# A nanobody against the helical face of a Pseudomonas DUF1700 protein

The surface that this nanobody covers is built from helices and is rich in acidic side chains, with a patch of hydrophobic residues among them. It belongs to a DUF1700 domain-containing protein from Pseudomonas, and the sequence used may represent a single domain. All structures and changes in binding described here are predictions of a computational model, not experimental observations.

Target sequence: MNRIEFLKELSSSLTELPAAERADIMEDFEEHFANGKVEGKTEEEISKALGKPQQIGKDLSANYHIEKAETTVSTGNI

Starting nanobody: QVQLQESGGGLVQAGGSLRLSCTVSGRIDPNYALGWFRQAAGKGREFVAAMRWLSGRTYHTDSVKGRFTISKDSAKNTMYLQMNSLKPEDTAVYYCAHGNVARDVADLSIYSNWGQGTQVTVSS

The predicted pose of the binder on its target:
């Protein structure tokens, strides 16, 4: 899985979070890919070490679901 | 379940240095926040420093900027707090905390897992 595919799947699994939180999380992964490329790793190597983006997004979202019942409603109307 | 183990606390004279360690174990996603908080006698817990683990971005409270440095060893799942130029006012129990990545990593409420704490005592 390349960087673009990984980030697209990750982002799609984070839609329940506030947009600002989702953007911060996506920036963390972008920086991680950039750092790995500087070290000479391929995007596929970086993705494999991270794991499955759908599972990562599910785990990250689960921590917010318990405490953030209304957040998507207030920020998702664009 | 996330488990945290701190080490490196102790007694030191003013102007001295200590390095605290926090090792993270258990079931961990690849991105999280690790923070250092401290609690002096008679006070609440206050933010010292934090890191967004995956990116390596770091944050320090103003009173420790330039004296304390947060770093990591990804292979060991270990965060460090290097404390230099220690002052008696740095005396506290220091806690490692694990939580969700958030815009405000200084916010106590994002941290759901805490270590047992390690005492740092700075004598004059």
């Amino acid at each position: 899985m390349n960087r673009i595919e990984f980030l697209k799947e990750l982002s799609s699994s984070l839609t329940e979070l506030p947009a600002a939180e989702r953007a911060d999380i996506m920036e963390d992964f972008e920086e991680h890919f950039a750092n790995g490329k500087v070290e000479g790793k391929t995007e596929e190597e970086i993705s494999k070490a991270l794991g499955k983006p759908q599972q990562i997004g599910k785990d990250l979202s689960a921590n917010y679901h318990i405490e953030k019942a209304e957040t998507t409603v207030s920020t998702g109307n664009i | 379940q996330v488990q945290l183990q701190e080490s490196g606390g102790g007694l030191v004279q003013a102007g001295g240095s200590l390095r605290l360690s926090c090792t993270v174990s258990g079931r961990i996603d690849p991105n999280y926040a690790l923070g250092w908080f401290r609690q002096a006698a008679g006070k609440g817990r206050e933010f010292v420093a934090a890191m967004r683990w995956l990116s390596g971005r770091t944050y320090h409270t103003d009173s420790v900027k330039g004296r304390f440095t947060i770093s990591k060893d990804s292979a060991k799942n270990t965060m460090y707090l290097q404390m230099n130029s220690l002052k008696p006012e740095d005396t506290a129990v220091y806690y490692c905390a694990h939580g969700n990545v958030a815009r405000d990593v200084a916010d106590l409420s994002i941290y759901s897992n805490w270590g047992q704490g390690t005492q740092v005592t700075v004598s004059s």

Residues are numbered sequentially along each chain, without an antibody numbering scheme. At the start, the binder's CDR1 lies against the target's Asp28, Phe29, Leu50 and Ile56. CDR2 meets the target's helix from Glu27 to His32, while CDR3 reaches its Ala20, Asp24, Ile25 and Asn63. Every mutation is in the binder, and each design is made from the running best and compared with it.

## Polar contacts in CDR3 and CDR1

With Asn100→Tyr in CDR3, computed binding goes down. The asparagine packs against the target's Asn63 and forms a hydrogen bond with it, whereas tyrosine keeps only the packing. The binder's Asn31 also loses its hold on the target's Asp28 and Phe29. New contacts with the target's Leu60 and Asn35 apparently do not make up for these losses.

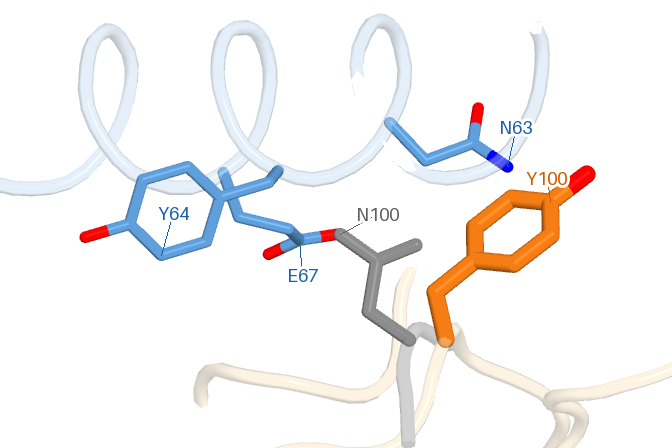
Asn100→Tyr beside the target's Asn63, Tyr64 and Glu67, with the old side chain in gray, the new one in orange and target residues in blue. The close-ups each come from a single predicted structure, whose polar contacts are dashed; the description keeps to bonds found in a majority of the models.

Asn31→Leu, in CDR1, ranks lower than the starting design. Leucine packs against the target's Ile25, Asp28 and Leu60, but gives up the contact with Phe29 and cannot reproduce the amide's hydrogen bond to Asp28. A partly covered carboxylate needs polar partners, which may explain why extra hydrophobic contact is a poor exchange here.

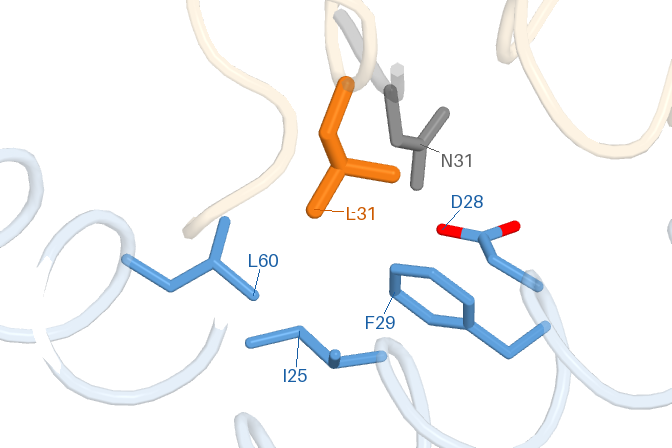
Asn31→Leu with the target's Ile25, Asp28, Phe29 and Leu60.

## Along the acidic helix

Computed binding falls sharply with Leu54→Pro in CDR2. The leucine rests on the target's Asp28, Phe29 and His32, and with proline the model finds no reliable placement for the binder. Proline has a shorter reach and restricts the backbone, so lost packing, a distorted loop or both could be responsible.

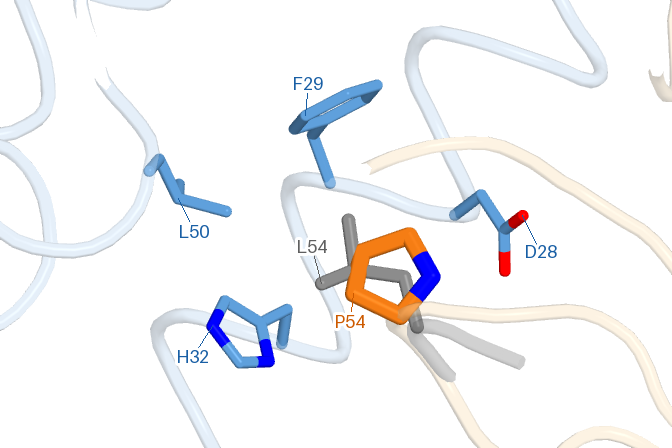
Leu54→Pro near the target's Asp28, Phe29, His32 and Leu50.

The design carrying Arg103→Tyr ranks far lower. This CDR3 arginine packs against the target's Ala20 and Asp24 and forms a salt bridge with the latter. The variant has no dependable docking position, which suggests that a neutral ring cannot stand in for a flexible, positively charged side chain.

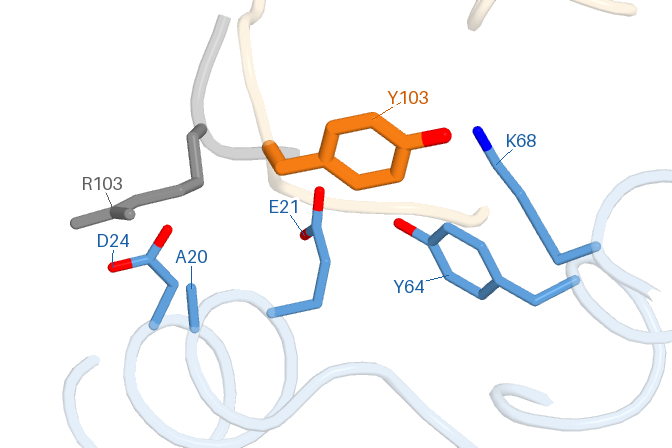
Arg103→Tyr, laid onto the earlier design's pose, near the target's Ala20, Glu21 and Asp24.

Arg52→Leu, in CDR2, also sends computed binding steeply down. The salt bridge to the target's Asp28 is no longer possible, and the model cannot settle on a complex. Leucine probably leaves this cluster of negative charge without a needed counterpart. The starting design remains the running best.

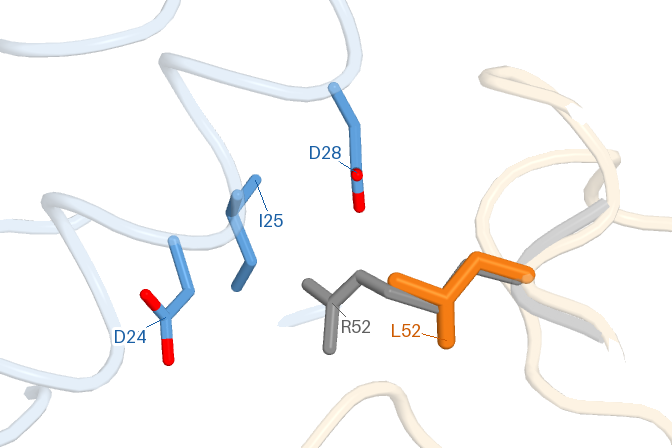
Arg52→Leu, laid onto the earlier design's pose, with the target's Asp24, Ile25 and Asp28.

## CDR1 and the hydrophobic patch

With Asp29→Leu + Tyr32→Phe, computed binding goes up, and both mutations are carried forward. The binder's Asp29 only grazes the target's Asp59, a like charge, whereas leucine packs against Asp59, Leu60 and Asn63. Neither aromatic residue at binder position 32 makes a lasting contact with the target. Added packing and reduced repulsion at position 29 are a plausible explanation, but the paired change does not separate the two contributions.

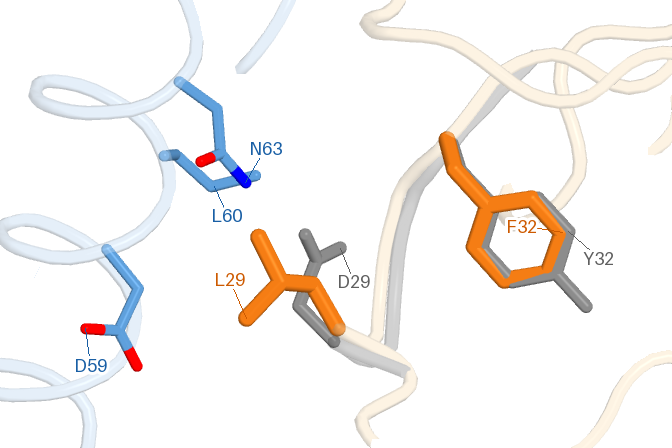
Asp29→Leu + Tyr32→Phe with the target's Asp59, Leu60 and Asn63.

Pro30→Ile ranks higher and becomes the running best. Proline here touches the target's Ile56, while isoleucine packs against its Phe29 and Leu50. The larger, branched side chain may fill the hydrophobic patch more fully. Elsewhere, the binder's Asn100 gains contact with the target's Glu67, and the binder's Arg57 loses its salt bridge to Glu27.

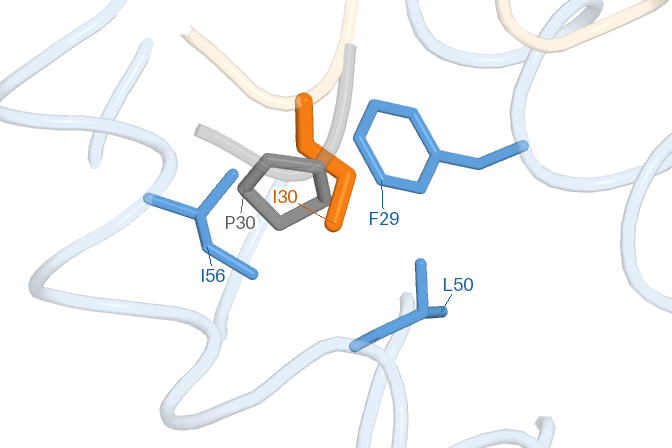
Pro30→Ile among the target's Phe29, Leu50 and Ile56.

## CDR3 and its flanking contacts

Computed binding rises with Asn100→Arg, which joins the running best. Asparagine forms hydrogen bonds with the target's Asn63, including its backbone, and touches Glu67. Arginine instead reaches the target's Glu21, packing against it and forming a salt bridge. Since tyrosine lowered computed binding at this position, charge combined with reach seems more useful than size alone. The binder's Arg52 also moves its salt bridge from the target's Asp28 to Glu27, and the binder's Asn31 gains packing on Phe29.

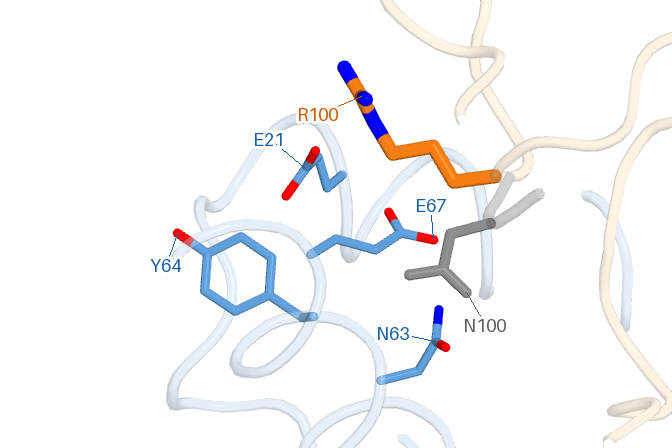
Asn100→Arg with the target's Glu21, Asn63, Tyr64 and Glu67.

Ser112→Asn leaves computed binding essentially unchanged and is not kept. Serine packs against the target's Glu67 and forms a hydrogen bond with it. Asparagine loses the packing but preserves the bond, so either small polar side chain appears adequate.

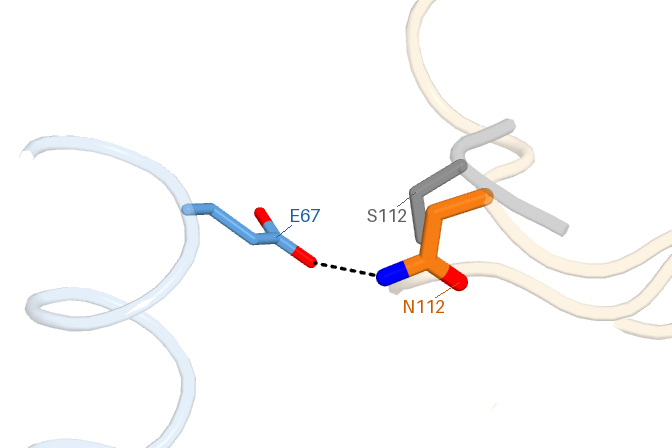
Ser112→Asn beside the target's Glu67.

The pair Gly99→Ser + Ser112→Asn ranks far lower. Glycine makes no steady contact, and its replacement merely brushes the target's Glu67, to which Asn112 still bonds. The binder shifts as a whole: its Leu29 leaves the target's Leu60, its Asn31 leaves Phe29, and its Arg52 trades Glu27 for Asp24 and Asp28. Because Ser112→Asn alone is neutral, the loss probably comes from Ser99 or from the combination.

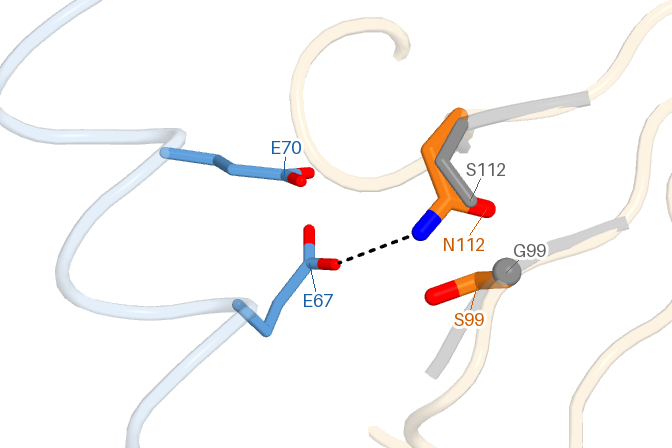
Gly99→Ser + Ser112→Asn near the target's Glu67 and Glu70, with the old binder laid onto the new pose.

With Gly99→Ser + Arg100→Asn, computed binding drops a long way. Ser99 finds no steady partner, and Asn100 gives up the salt bridge to the target's Glu21 for glancing contacts with Asn63 and Glu67. The binder's Arg103 picks up Glu21, but the design does not recover. Undoing a favorable mutation probably contributes, although the pair does not reveal how much.

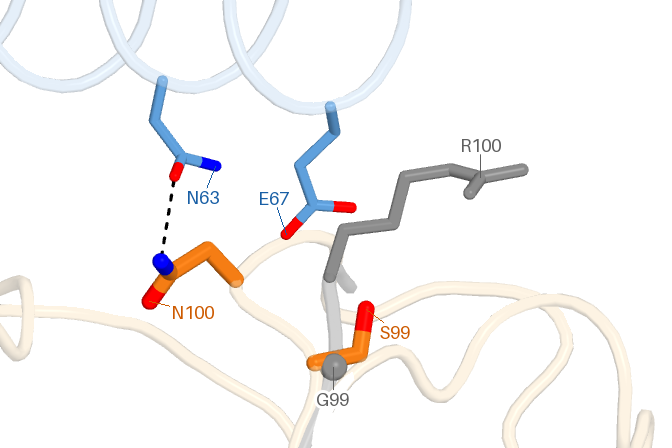
Gly99→Ser + Arg100→Asn near the target's Asn63 and Glu67, with the old binder laid onto the new pose.

Ile28→Thr + Ser112→Asn ranks about level with the running best, and neither mutation is retained. Binder position 28, in CDR1, has no persistent target contact with either side chain, while Asn112 keeps both the packing and the hydrogen bond to the target's Glu67. The largely unchanged contacts fit the flat outcome.

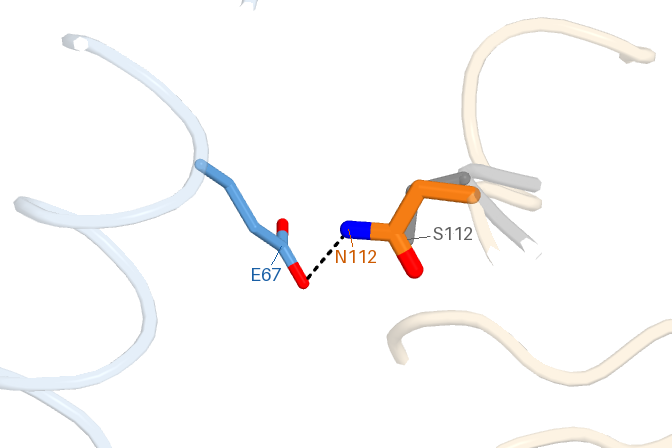
The Ser112→Asn mutation of this pair, beside the target's Glu67.

Gly99→Ser on its own makes computed binding go down. The serine adds a hydrogen bond to the target's Glu67, yet the binder's Arg100 loses its packing on Glu21. As in both pairs containing Ser99, the binder's Asn31 leaves the target's Phe29, and its Arg52 switches from Glu27 to Asp24 and Asp28. Glycine may permit a loop shape that serves the rest of the interface. The decline is smaller than for either pair, so the accompanying mutations seem to add to the cost.

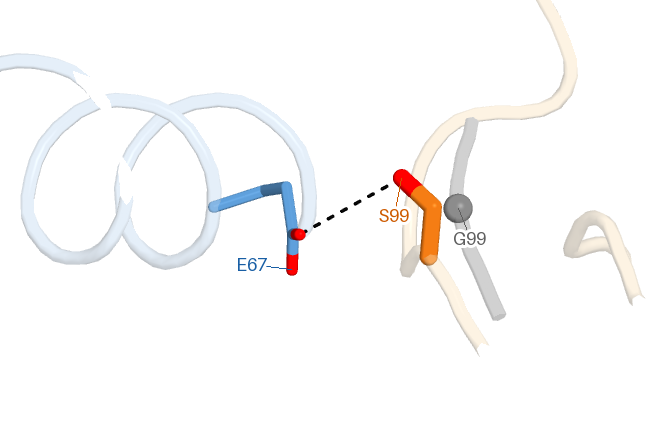
Gly99→Ser beside the target's Glu67.

For Leu29→Asn + Arg100→Tyr, the ranking is much lower. Asparagine replaces the leucine's packing on the target's Asp59, Leu60 and Asn63 with a faint touch on Asn63. Tyrosine rests against the target's Glu67 and leaves Glu21 without the arginine's salt bridge. Hydrophobic packing and a charge pair disappear together, so the loss cannot be assigned to either mutation.

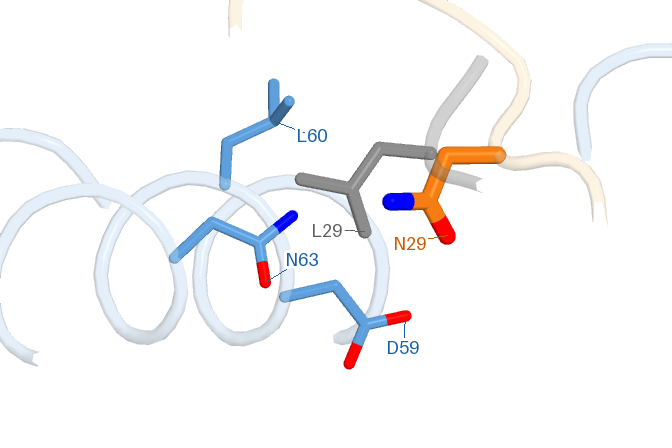
The Leu29→Asn mutation of this pair, with the target's Asp59, Leu60 and Asn63.

## CDR2 around the target's Glu31 and His32

Leu54→Gln brings a large fall in computed binding. In the running best, leucine packs against the target's Phe29 and His32 and makes a backbone hydrogen bond with His32. The glutamine variant cannot be placed with confidence. Glutamine lacks proline's backbone constraint, so the two results together suggest that leucine's hydrophobic bulk and shape matter.

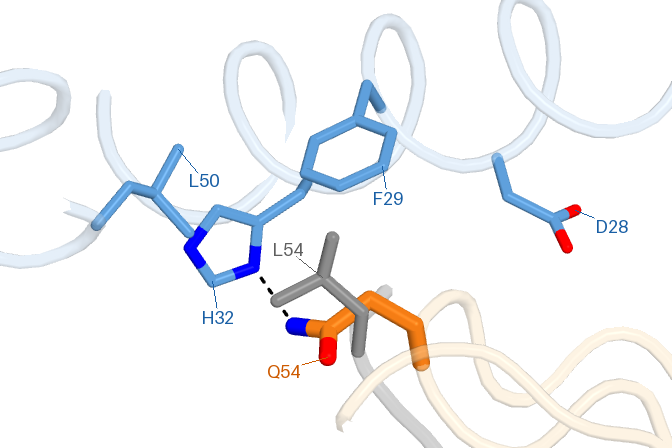
Leu54→Gln near the target's Asp28, Phe29, His32 and Leu50.

Arg57→Glu ranks far below the running best. Arginine packs against the target's Glu31 and forms a salt bridge with it, whereas the glutamate variant yields no trustworthy arrangement of the two proteins. Reversing the charge probably turns attraction into repulsion along this acidic helix.

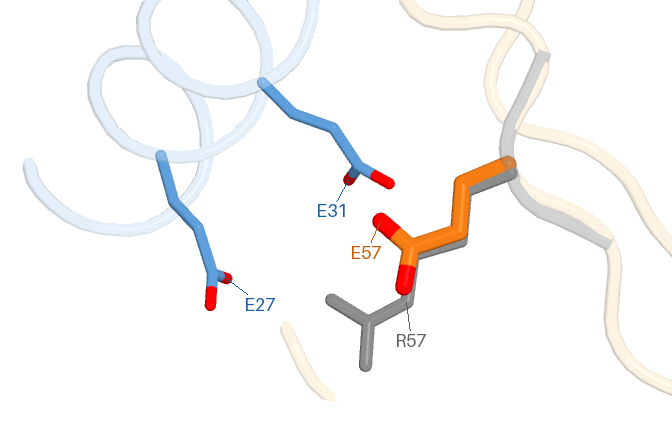
Arg57→Glu, laid onto the earlier design's pose, with the target's Glu27 and Glu31.

## The complete interface

The best design overall carries Asp29→Leu + Pro30→Ile + Tyr32→Phe + Asn100→Arg. Its computed binding is far above that of the starting nanobody, although the model is only moderately confident in the interface.

Final nanobody: QVQLQESGGGLVQAGGSLRLSCTVSGRILINFALGWFRQAAGKGREFVAAMRWLSGRTYHTDSVKGRFTISKDSAKNTMYLQMNSLKPEDTAVYYCAHGRVARDVADLSIYSNWGQGTQVTVSS

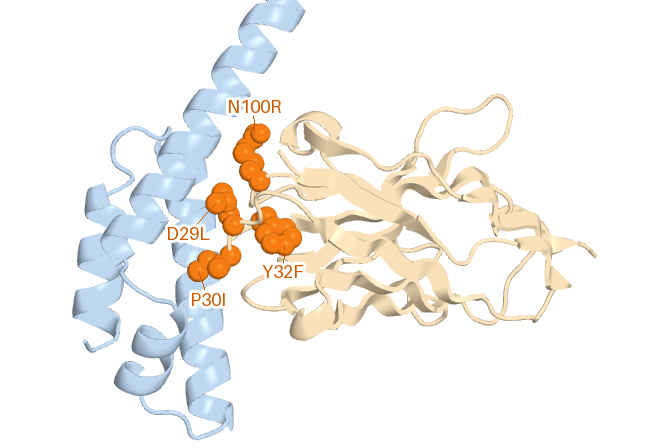
The whole final complex, with the target in pale blue, the binder in pale orange and side chains that differ from the start as orange spheres.

The predictions favor a binder that places positive charge along the target's acidic helix. Arginines at binder positions 100, 103, 52 and 57 pair with the target's Glu21, Asp24, Glu27 and Glu31, respectively. The binder's Arg27 also pairs with the target's Asp59, but no mutation tests its importance.

Beside these charges, the predictions favor aliphatic side chains: the binder's Leu54 against the target's Phe29 and His32, Ile30 against Phe29 and Ile56 in the final model, and probably Leu29 against Leu60. Binder position 31 is best served by a hydrogen-bonding partner for the target's Asp28, and position 99 by glycine. Position 112 accepts serine or asparagine in the running best, and position 28 appears tolerant.

The changes to avoid, on this computed evidence, are neutral or acidic replacements for the paired arginines, proline or glutamine at position 54, leucine at position 31, and serine at position 99, whose new hydrogen bond comes at the expense of contacts elsewhere.